The target is the bacterial small ribosomal subunit protein uS5.

Target sequence: MQRQQRGQRDRNRDREQESNEIESVVNIRRVAKTVAGGRRFTFNALMVVGDGDGRVGMGQGRAGEVPDAIRKGSSNAKRNMISVPRNGTTIPQQIVSKYDGAKVLLKPAAPGTGVRAGAAVRAVIEAAGIKDILTKSLGSANHTNIVRATLKGLQQMRALPERNPKGNSASKDEAPKDETLGDQTSDASQEEAQ

Starting nanobody, numbered sequentially along its chain: QVKLQESGGGLVQPGESLTLSCAVSVRLSSVLWHGWYRQAPGKQREMVASITQLGQIAYLDSVKGRFTVSRDNTKNTVKLQMNSLKPEDTAIYYCNALTLEGGKRSFYWGQGTQVTVSS

A model of the two together, with the target as the first chain:
């Protein structure tokens, strides 16, 4: 994602101009806390932040006001970014990933397909800079767990250029499978892109 | 600068409906989050509904099921449909938006629109 710049003026610069940063507010929840003397309310913001170029993270922020929760969540997401392997505009391999009841199918797609994802998965995919992917959410609708499942699945993939650089694979028909991750697919059903 | 303008407030009877609109001066795709807040006389301002750029919605428990937030990216408006209004919904309602510009978050407020539900 480009920041539609038209020369450098806009970027001078109001800020640090990690201007390619993509930031999404995935979920805002009001949270009650019982304390001595009654109930207090805070907000929890679930944030996804990425550079649009293979790095993405998630974070939660809690505060008494939504703007502060968002700021904290964004900071936490930036501290916890991971590198995501890609194959051109898509992901290198299909995977079904699970986290705490959430189950997400991630499937490579041809250039031009676009991102087929619900909001929570889409936030991760777009922040990571993946432009073509088919996804399906198959389990719990918990936004946090869906985001975690998506990140987990992306992290378990391996970049194609480093996949089995052949040289010593005695069993060529075997070596790649030893590192095939993300095969918590034992109870997953494949689904066509929607 | 982003400008927000609310409209649609008014005086209604209990049980009636109103639709508030918030016109936004920039494309909604540039706005990460919208909130609707209200402030009743003598009370603190509270968030009643919000919607993210990706369409995730949250409501205050006391309005859930009665209020509906939505947005129209092509008309740059965010709406709050308020059904089954009660006297305790009487307040000034404000639209709020979060933008991200060059890595800096900015929040903008509208001027507010009065909603009065007669008791």
């Amino acid at each position: 994602m480009q920041r539609q710049q038209r020369g450098q003026r806009d970027r001078n610069r109001d800020r640090e101009q990690e201007s390619n940063e993509i930031e999404s507010v995935v979920n805002i929840r009001r949270v009650a806390k019982t304390v001595a003397g009654g109930r207090r309310f805070t907000f929890n913001a679930l944030m996804v932040v990425g550079d649009g170029d293979g790095r993405v993270g998630m974070g939660q922020g809690r505060a008494g006001e939504v703007p502060d929760a968002i700021r904290k969540g964004s900071s936490n997401a930036k501290r916890n970014m991971i590198s995501v392997p890609r194959n051109g505009t898509t992901i290198p391999q299909q995977i079904v990933s699970k986290y705490d009841g959430a189950k997400v199918l991630l499937k490579p797609a041809a250039p031009g397909t676009g991102v087929r994802a619900g909001a929570a998965v889409r936030a991760v995919i777009e922040a990571a800079g993946i432009k073509d992917i088919l996804t399906k959410s198959l389990g719990s609708a918990n936004h946090t767990n869906i985001v975690r499942a998506t990140l987990k699945g992306l992290q378990q993939m391996r970049a194609l250029p480093e996949r089995n650089p052949k040289g010593n694979s005695a069993s060529k028909d075997e070596a790649p499978k030893d590192e095939t991750l993300g095969d918590q697919t034992s109870d997953a059903s494949q689904e066509e892109a929607q | 600068q982003v400008k927000l303008q609310e409209s649609g407030g008014g005086l209604v009877q209990p049980g009636e409906s109103l639709t508030l609109s918030c016109a936004v001066s920039v494309r909604l795709s540039s706005v990460l989050w919208h909130g609707w807040y209200r402030q009743a006389p003598g009370k603190q301002r509270e968030m009643v509904a919000s919607i993210t750029q990706l369409g995730q919605i949250a409501y205050l428990d006391s309005v859930k099921g009665r209020f509906t937030v939505s947005r129209d990216n092509t008309k740059n408006t965010v709406k709050l449909q308020m059904n089954s209004l009660k006297p305790e919904d009487t307040a000034i309602y404000y639209c709020n938006a979060l933008t991200l510009e060059g890595g800096k978050r900015s929040f903008y407020w509208g001027q507010g629109t009065q909603v009065t539900v007669s008791s």

All structures and effects on binding are computed from a predicted interface, not measured.

The first mutant changes Leu54 to Tyr in CDR2 and Leu100 to Val in CDR3, where the leucines touch the target's Ala123 and Glu23, respectively. Predicted affinity increases, and this mutant becomes the reference, the design on which further mutations are made and judged. Val100 keeps its contact, while Tyr54 lies against the target's helical Ala119, Arg122 and Ala123 and hydrogen-bonds to Glu126. That wider reach may explain the gain, although neither mutation is tested alone.

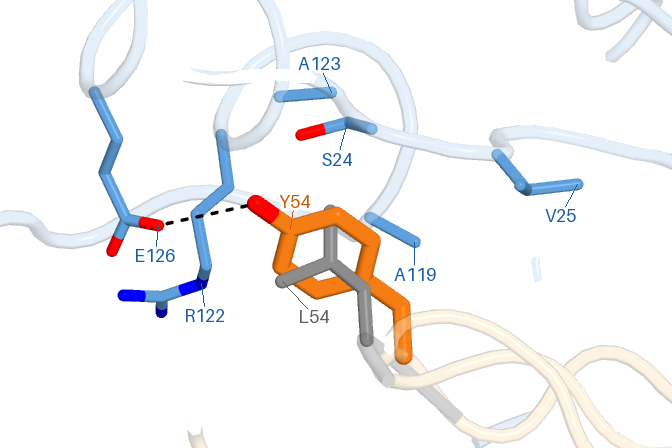
Leu54 to Tyr near target Ala119, Arg122, Ala123 and Glu126, with the old side chain gray, the new one orange and target residues blue. These views use one predicted model apiece and draw its polar contacts as dashes; the text counts only contacts that most of the models share.

Trp33 to Val in CDR1 is paired with Gln56 to His in CDR2. The tryptophan covers target Val25, Ile28, Val66 and Ile70, and the glutamine grazes Val26 and Asn27. The pair is computed to be unfavorable. His56 meets target Asn27 and His143, but Val33 reaches only Val25 and Ile28, probably leaving the hydrophobic patch underfilled.

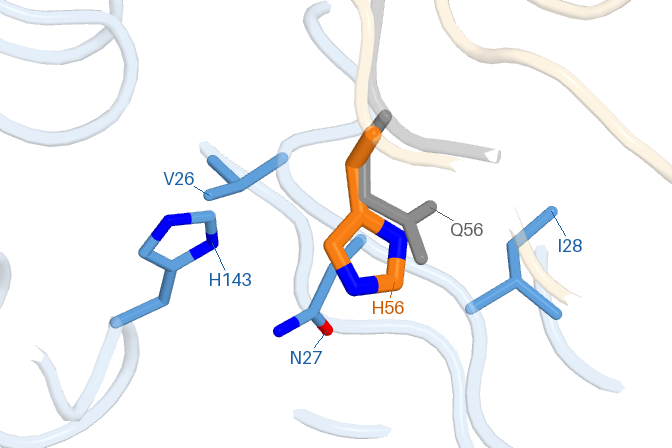
Gln56 to His near target Asn27 and His143.

Ala58 to Pro replaces a CDR2 residue that just reaches target Ile28. Predicted affinity is lower. Proline adds no contact, the binder shifts, and its Phe107 leaves target Ile70, perhaps because proline constrains the backbone.

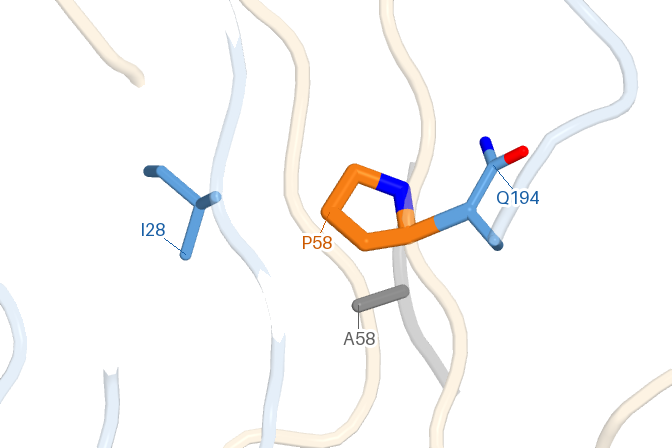
Ala58 to Pro beside target Ile28.

Another mutant combines Tyr54 to Thr, at the helix contact, with Arg105 to Asp in CDR3. The arginine forms a salt bridge with target Glu23 and a hydrogen bond with Ser74, despite the nearby positive Arg71 and Lys78. Predicted affinity decreases sharply. No reliable binding geometry emerges, but a lost aromatic contact and an acid facing the target's Glu23 are both plausible causes.

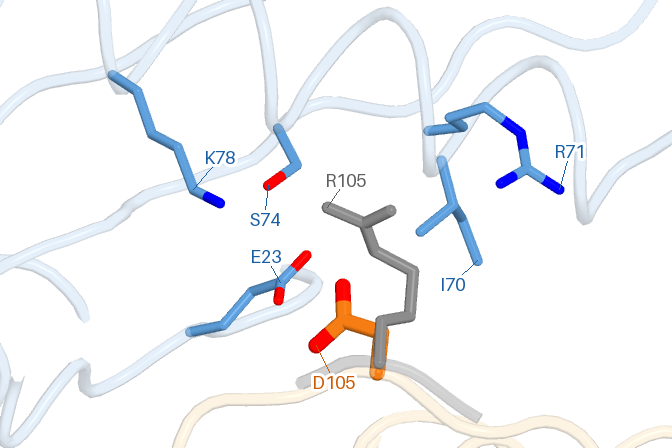
Arg105 to Asp, overlaid on the reference pose, near target Glu23, Arg71, Ser74 and Lys78.

Leu32 to Lys alters a CDR1 residue resting on target Glu23. This mutant is expected to be a stronger binder and becomes the reference. Lys32 only brushes target Glu23 and Val25, while the binder's Arg105 now also lies against Glu23. Extra positive charge near that acid may help, though the lysine forms no salt bridge.

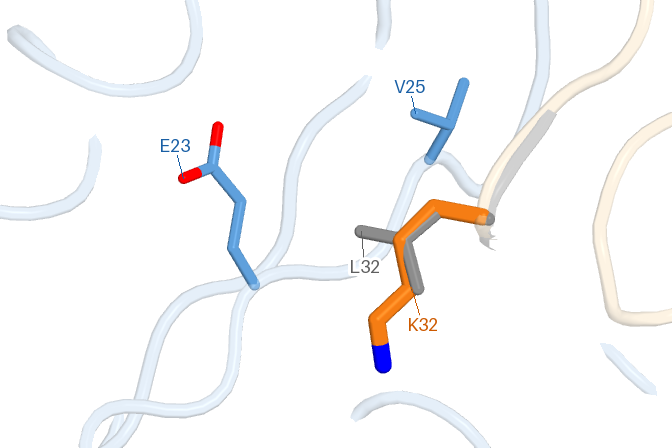
Leu32 to Lys near target Glu23 and Val25, with the earlier binder overlaid on the mutant's pose.

Ala58 to Leu comes with Leu98 to Phe in CDR3. The alanine skims target Ile28, and the original leucine touches Ile70. Predicted affinity is higher, and both are carried forward. Leu58 contacts target Ile28, Arg29, Arg30 and Phe43, while Phe98 spans target Val25 and Ile70. Together, the larger hydrophobic side chains probably fill spare room.

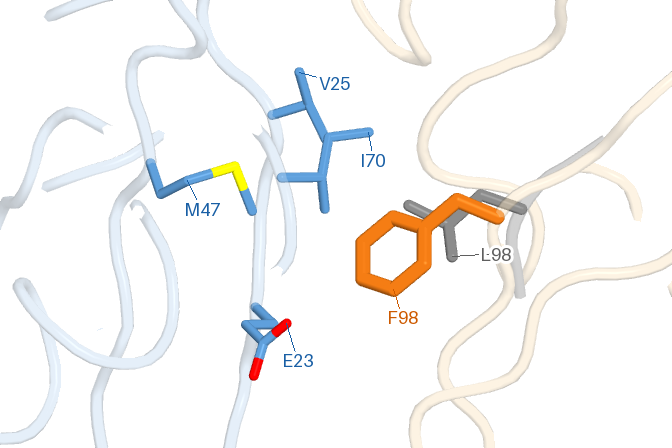
Leu98 to Phe near target Val25, Met47 and Ile70.

In CDR2, Thr52 to Arg and Leu58 to Val change a residue lying on target Val25 and the leucine over Ile28 and Phe43. The result is expected to be a much weaker binder. It cannot be placed reliably on the target. Arginine may be too long and charged for this spot, and valine may give up packing.

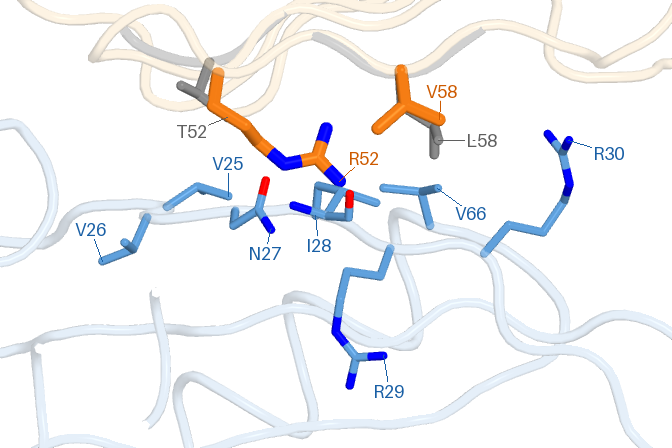
Thr52 to Arg and Leu58 to Val, overlaid on the reference pose, along target Val25 through Arg30.

Thr52 to Asn is then combined with Gln56 to Leu. In the reference, these residues respectively touch target Val25 and hydrogen-bond to target His143. The combination is computed to be strongly unfavorable. Asn52 bonds to the backbone of target Val25 and Val26, but Leu56 touches His143 without a hydrogen bond, and the binder's Tyr54 loses its bond to target Glu126. Lost polar contacts may outweigh the new ones.

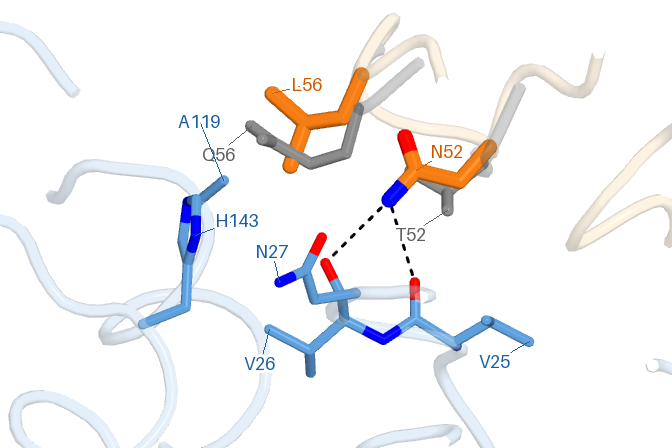
Thr52 to Asn and Gln56 to Leu near target Val25, Val26 and His143.

Trp33 to Thr and Phe98 to Leu replace aromatic residues that share target Val25 and Ile70, with the tryptophan also covering Ile28 and Val66. Predicted affinity decreases. On that patch Thr33 retains only Val25 and Leu98 only Ile70, and new contacts with target Glu23 and Ser24 apparently fail to compensate.

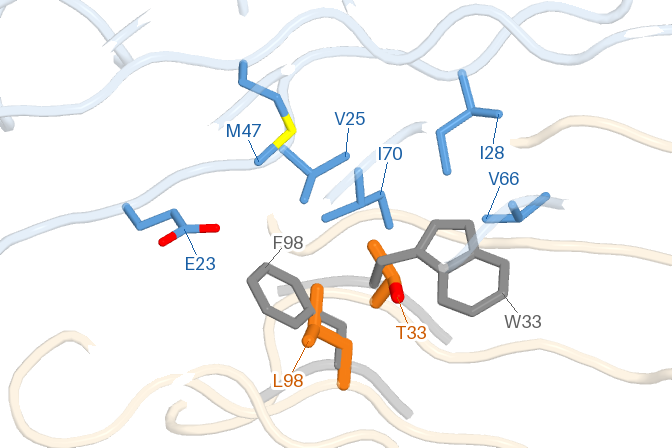
Trp33 to Thr and Phe98 to Leu near target Val25, Ile28, Val66 and Ile70.

The next mutant carries Tyr59 to Asn in CDR2, plus Phe98 to Val, Arg105 to Asn and Phe107 to Val in CDR3. On the target, the tyrosine grazes Arg30, the arginine holds Glu23 and Ser74, and the phenylalanines cover Val25, Pro67, Ile70 and Arg71. Predicted affinity is lower. Asn59 still grazes its partner, Asn105 touches target Arg71, and the valines reach only Pro67 and Ile70. The missing salt bridge and reduced packing could both contribute.

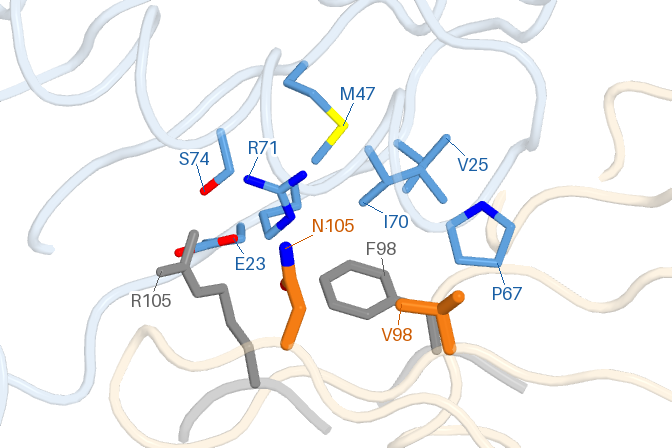
Arg105 to Asn and Phe98 to Val near target Glu23, Val25, Ile70 and Arg71.

Gln56 to Asp, Ile57 to Thr, Phe98 to Leu and Ser106 to Gly are made together. The glutamine bonds to target His143, the phenylalanine spans Val25 and Ile70, and the others lack stable contacts. Predicted affinity is about the same, and the reference stands. Asp56 hydrogen-bonds to target Asn27 and His143, while Leu98 loses target Val25. Leucine's tolerance here suggests that Trp33 mattered more when positions 33 and 98 changed together.

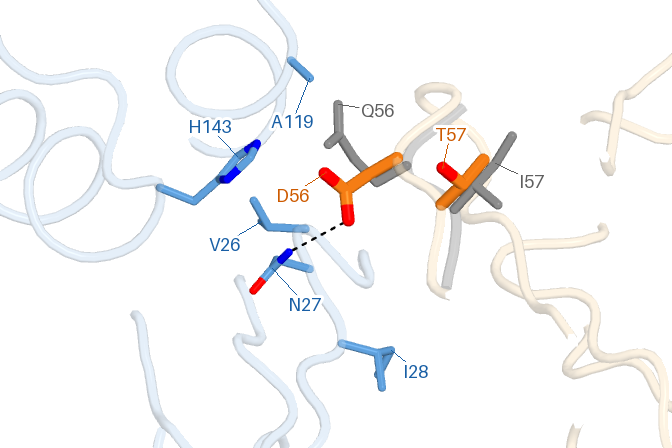
Gln56 to Asp and Ile57 to Thr near target Asn27 and His143.

Gln56 to Asn accompanies Thr99 to Val, Gly102 to Asn and Ser106 to Gly in CDR3. Beyond the glutamine's contact with target His143, only Gly102 touches the target, lightly, at Glu18. The set is computed to be favorable and joins the reference. Asn56 hydrogen-bonds to target Asn27 and the Ile28 backbone, Gly106 skims target Asp14 through Glu16, and Val99 and Asn102 make no lasting contact. The shorter amide may suit the strand, and glycine may free the loop, but neither is isolated. The binder's Tyr54 gains target Ser24 and Val26 while losing its Glu126 bond, which therefore seems dispensable.

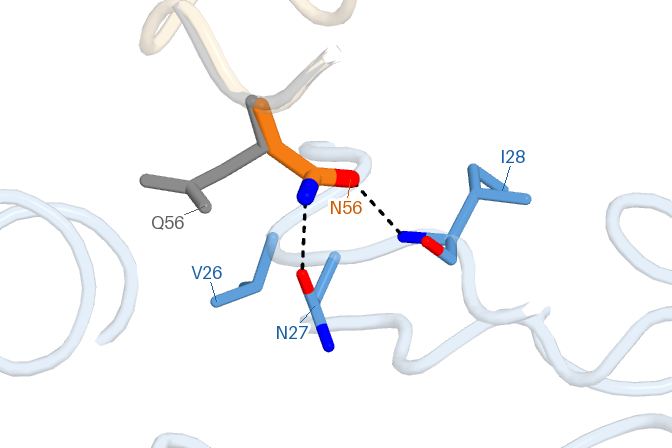
Gln56 to Asn near target Val26, Asn27 and Ile28, with the earlier binder overlaid on the mutant's pose.

Lys32 to Ala, Thr52 to Asn, Asn56 to Asp and Ile57 to Thr follow. Apart from the isoleucine, these residues meet the target strand at Glu23, Val25, Asn27 and Ile28. Predicted affinity hardly moves, and none is kept. Asp56 bonds to target Asn27, and Asn52 again bonds to the target backbone. This points to Leu56 as the likelier cause of the earlier large loss, although the backgrounds differ.

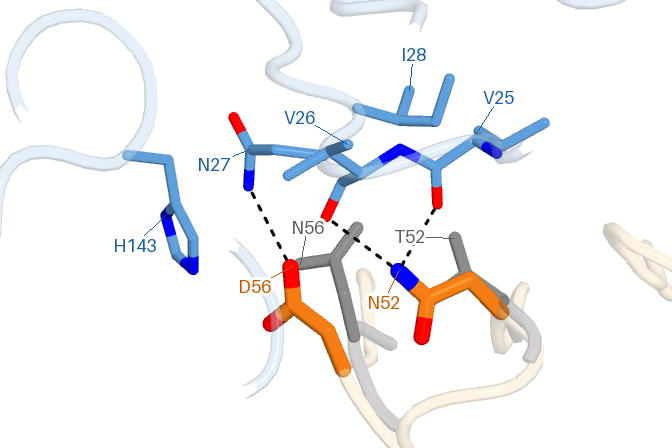
Thr52 to Asn and Asn56 to Asp along target Val25 through Ile28.

Lys32 to Pro and Asn56 to Asp replace a light contact with target Glu23 and Val25 and a hydrogen-bond partner of Asn27 and Ile28. The pair is computed to be roughly neutral and is not adopted. Pro32 remains peripheral and Asp56 keeps the backbone bond to target Ile28, which may explain the tolerance.

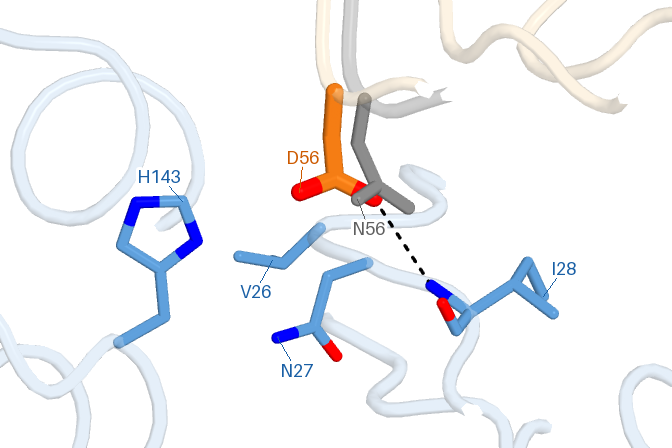
Asn56 to Asp near target Asn27 and Ile28.

A related mutant has Lys32 to Ala, Asn56 to Asp, Ile57 to Thr and, in CDR3, Glu101 to Ile. Only the lysine and asparagine touch the target, along the same strand. Predicted affinity is essentially unchanged, so the reference stays. Asp56 still bonds to target Asn27, Ala32 makes only slight contact, and Thr57 and Ile101 have no stable partners, so little is probably at stake.

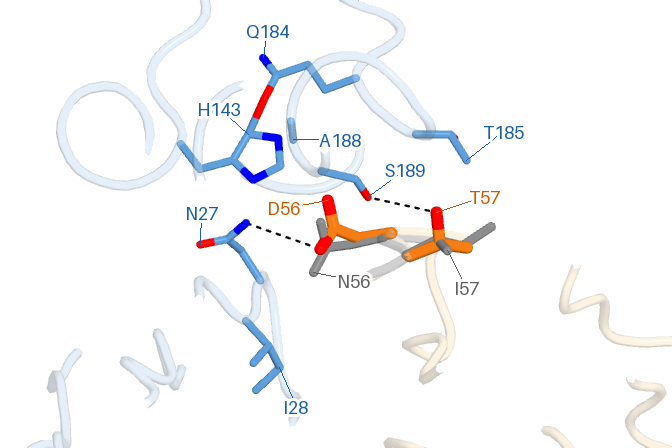
Asn56 to Asp and Ile57 to Thr near target Asn27, Ile28 and His143, with the earlier binder overlaid on the mutant's pose.

Trp33 to Thr is paired with Val100 to Tyr. The tryptophan now covers target Val25, Val66, Pro67 and Ile70, and the valine touches Glu23. This mutant is expected to be a weaker binder. Thr33 keeps only target Val25, and Tyr100 merely brushes target Ser19 and Glu21. Uncovering the hydrophobic patch is again a likely contributor.

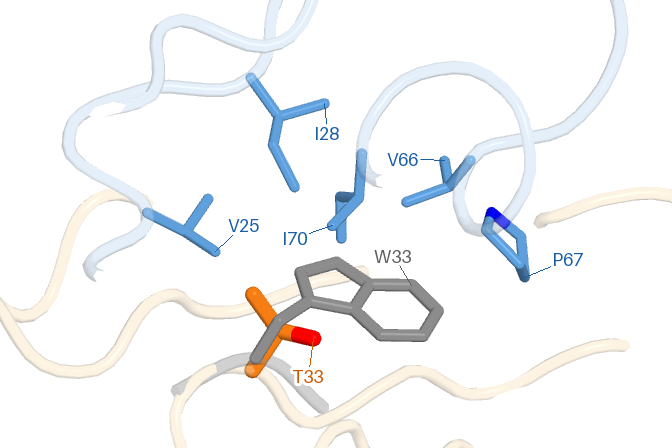
Trp33 to Thr near target Val25, Val66, Pro67 and Ile70.

Val100 to Asn and Phe107 to Asn change the contact with target Glu23 and a ring lying on Asp14, Pro67, Ile70 and Arg71. Predicted affinity decreases. Asn100 hydrogen-bonds to target Glu23, but Asn107 retains only target Pro67, suggesting that the new bond cannot make up for the ring's packing.

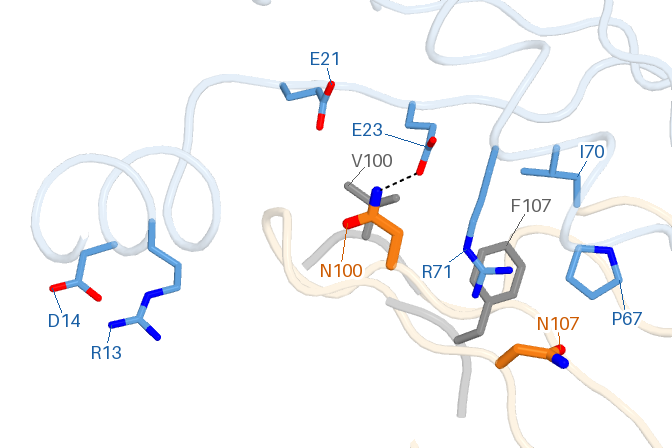
Val100 to Asn and Phe107 to Asn near target Glu23, Pro67, Ile70 and Arg71.

The best design carries Lys32, Tyr54, Asn56, Leu58, Phe98, Val99, Val100, Asn102 and Gly106. Its interface is confidently modelled, and its predicted affinity is far higher than that of the start.

Final sequence: QVKLQESGGGLVQPGESLTLSCAVSVRLSSVKWHGWYRQAPGKQREMVASITQYGNILYLDSVKGRFTVSRDNTKNTVKLQMNSLKPEDTAIYYCNAFVVENGKRGFYWGQGTQVTVSS

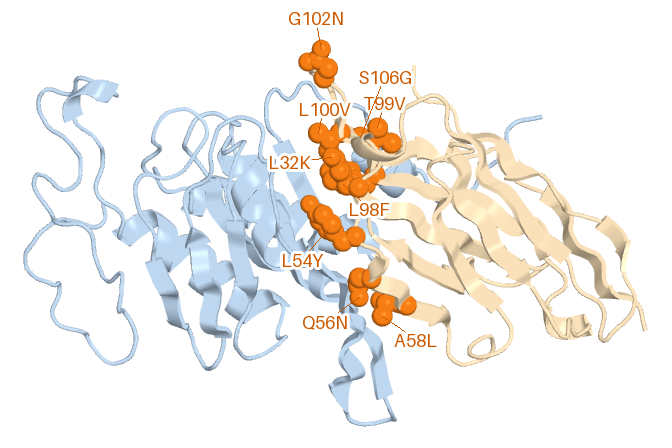
The final complex, with the target pale blue, the binder pale orange and side chains that differ from the start as orange spheres.

The predictions favor large hydrophobic side chains over the target's Val25, Val66, Pro67 and Ile70, supplied by the binder's Trp33, Phe98 and Phe107, with Leu58 covering target Ile28 and Phe43. Around this core they favor Tyr54 between the target's strand and helix, a compact polar residue at 52, a hydrogen-bonding residue such as Asn or Asp at 56, and Arg105 paired with target Glu23 beside a small Val100. Binder positions 32, 57 and 101 appear tolerant. The changes to avoid, inferred mostly from combined mutations, are small residues at 33 or 107, arginine at 52, leucine at 56, proline at 58 and loss of the positive charge at 105.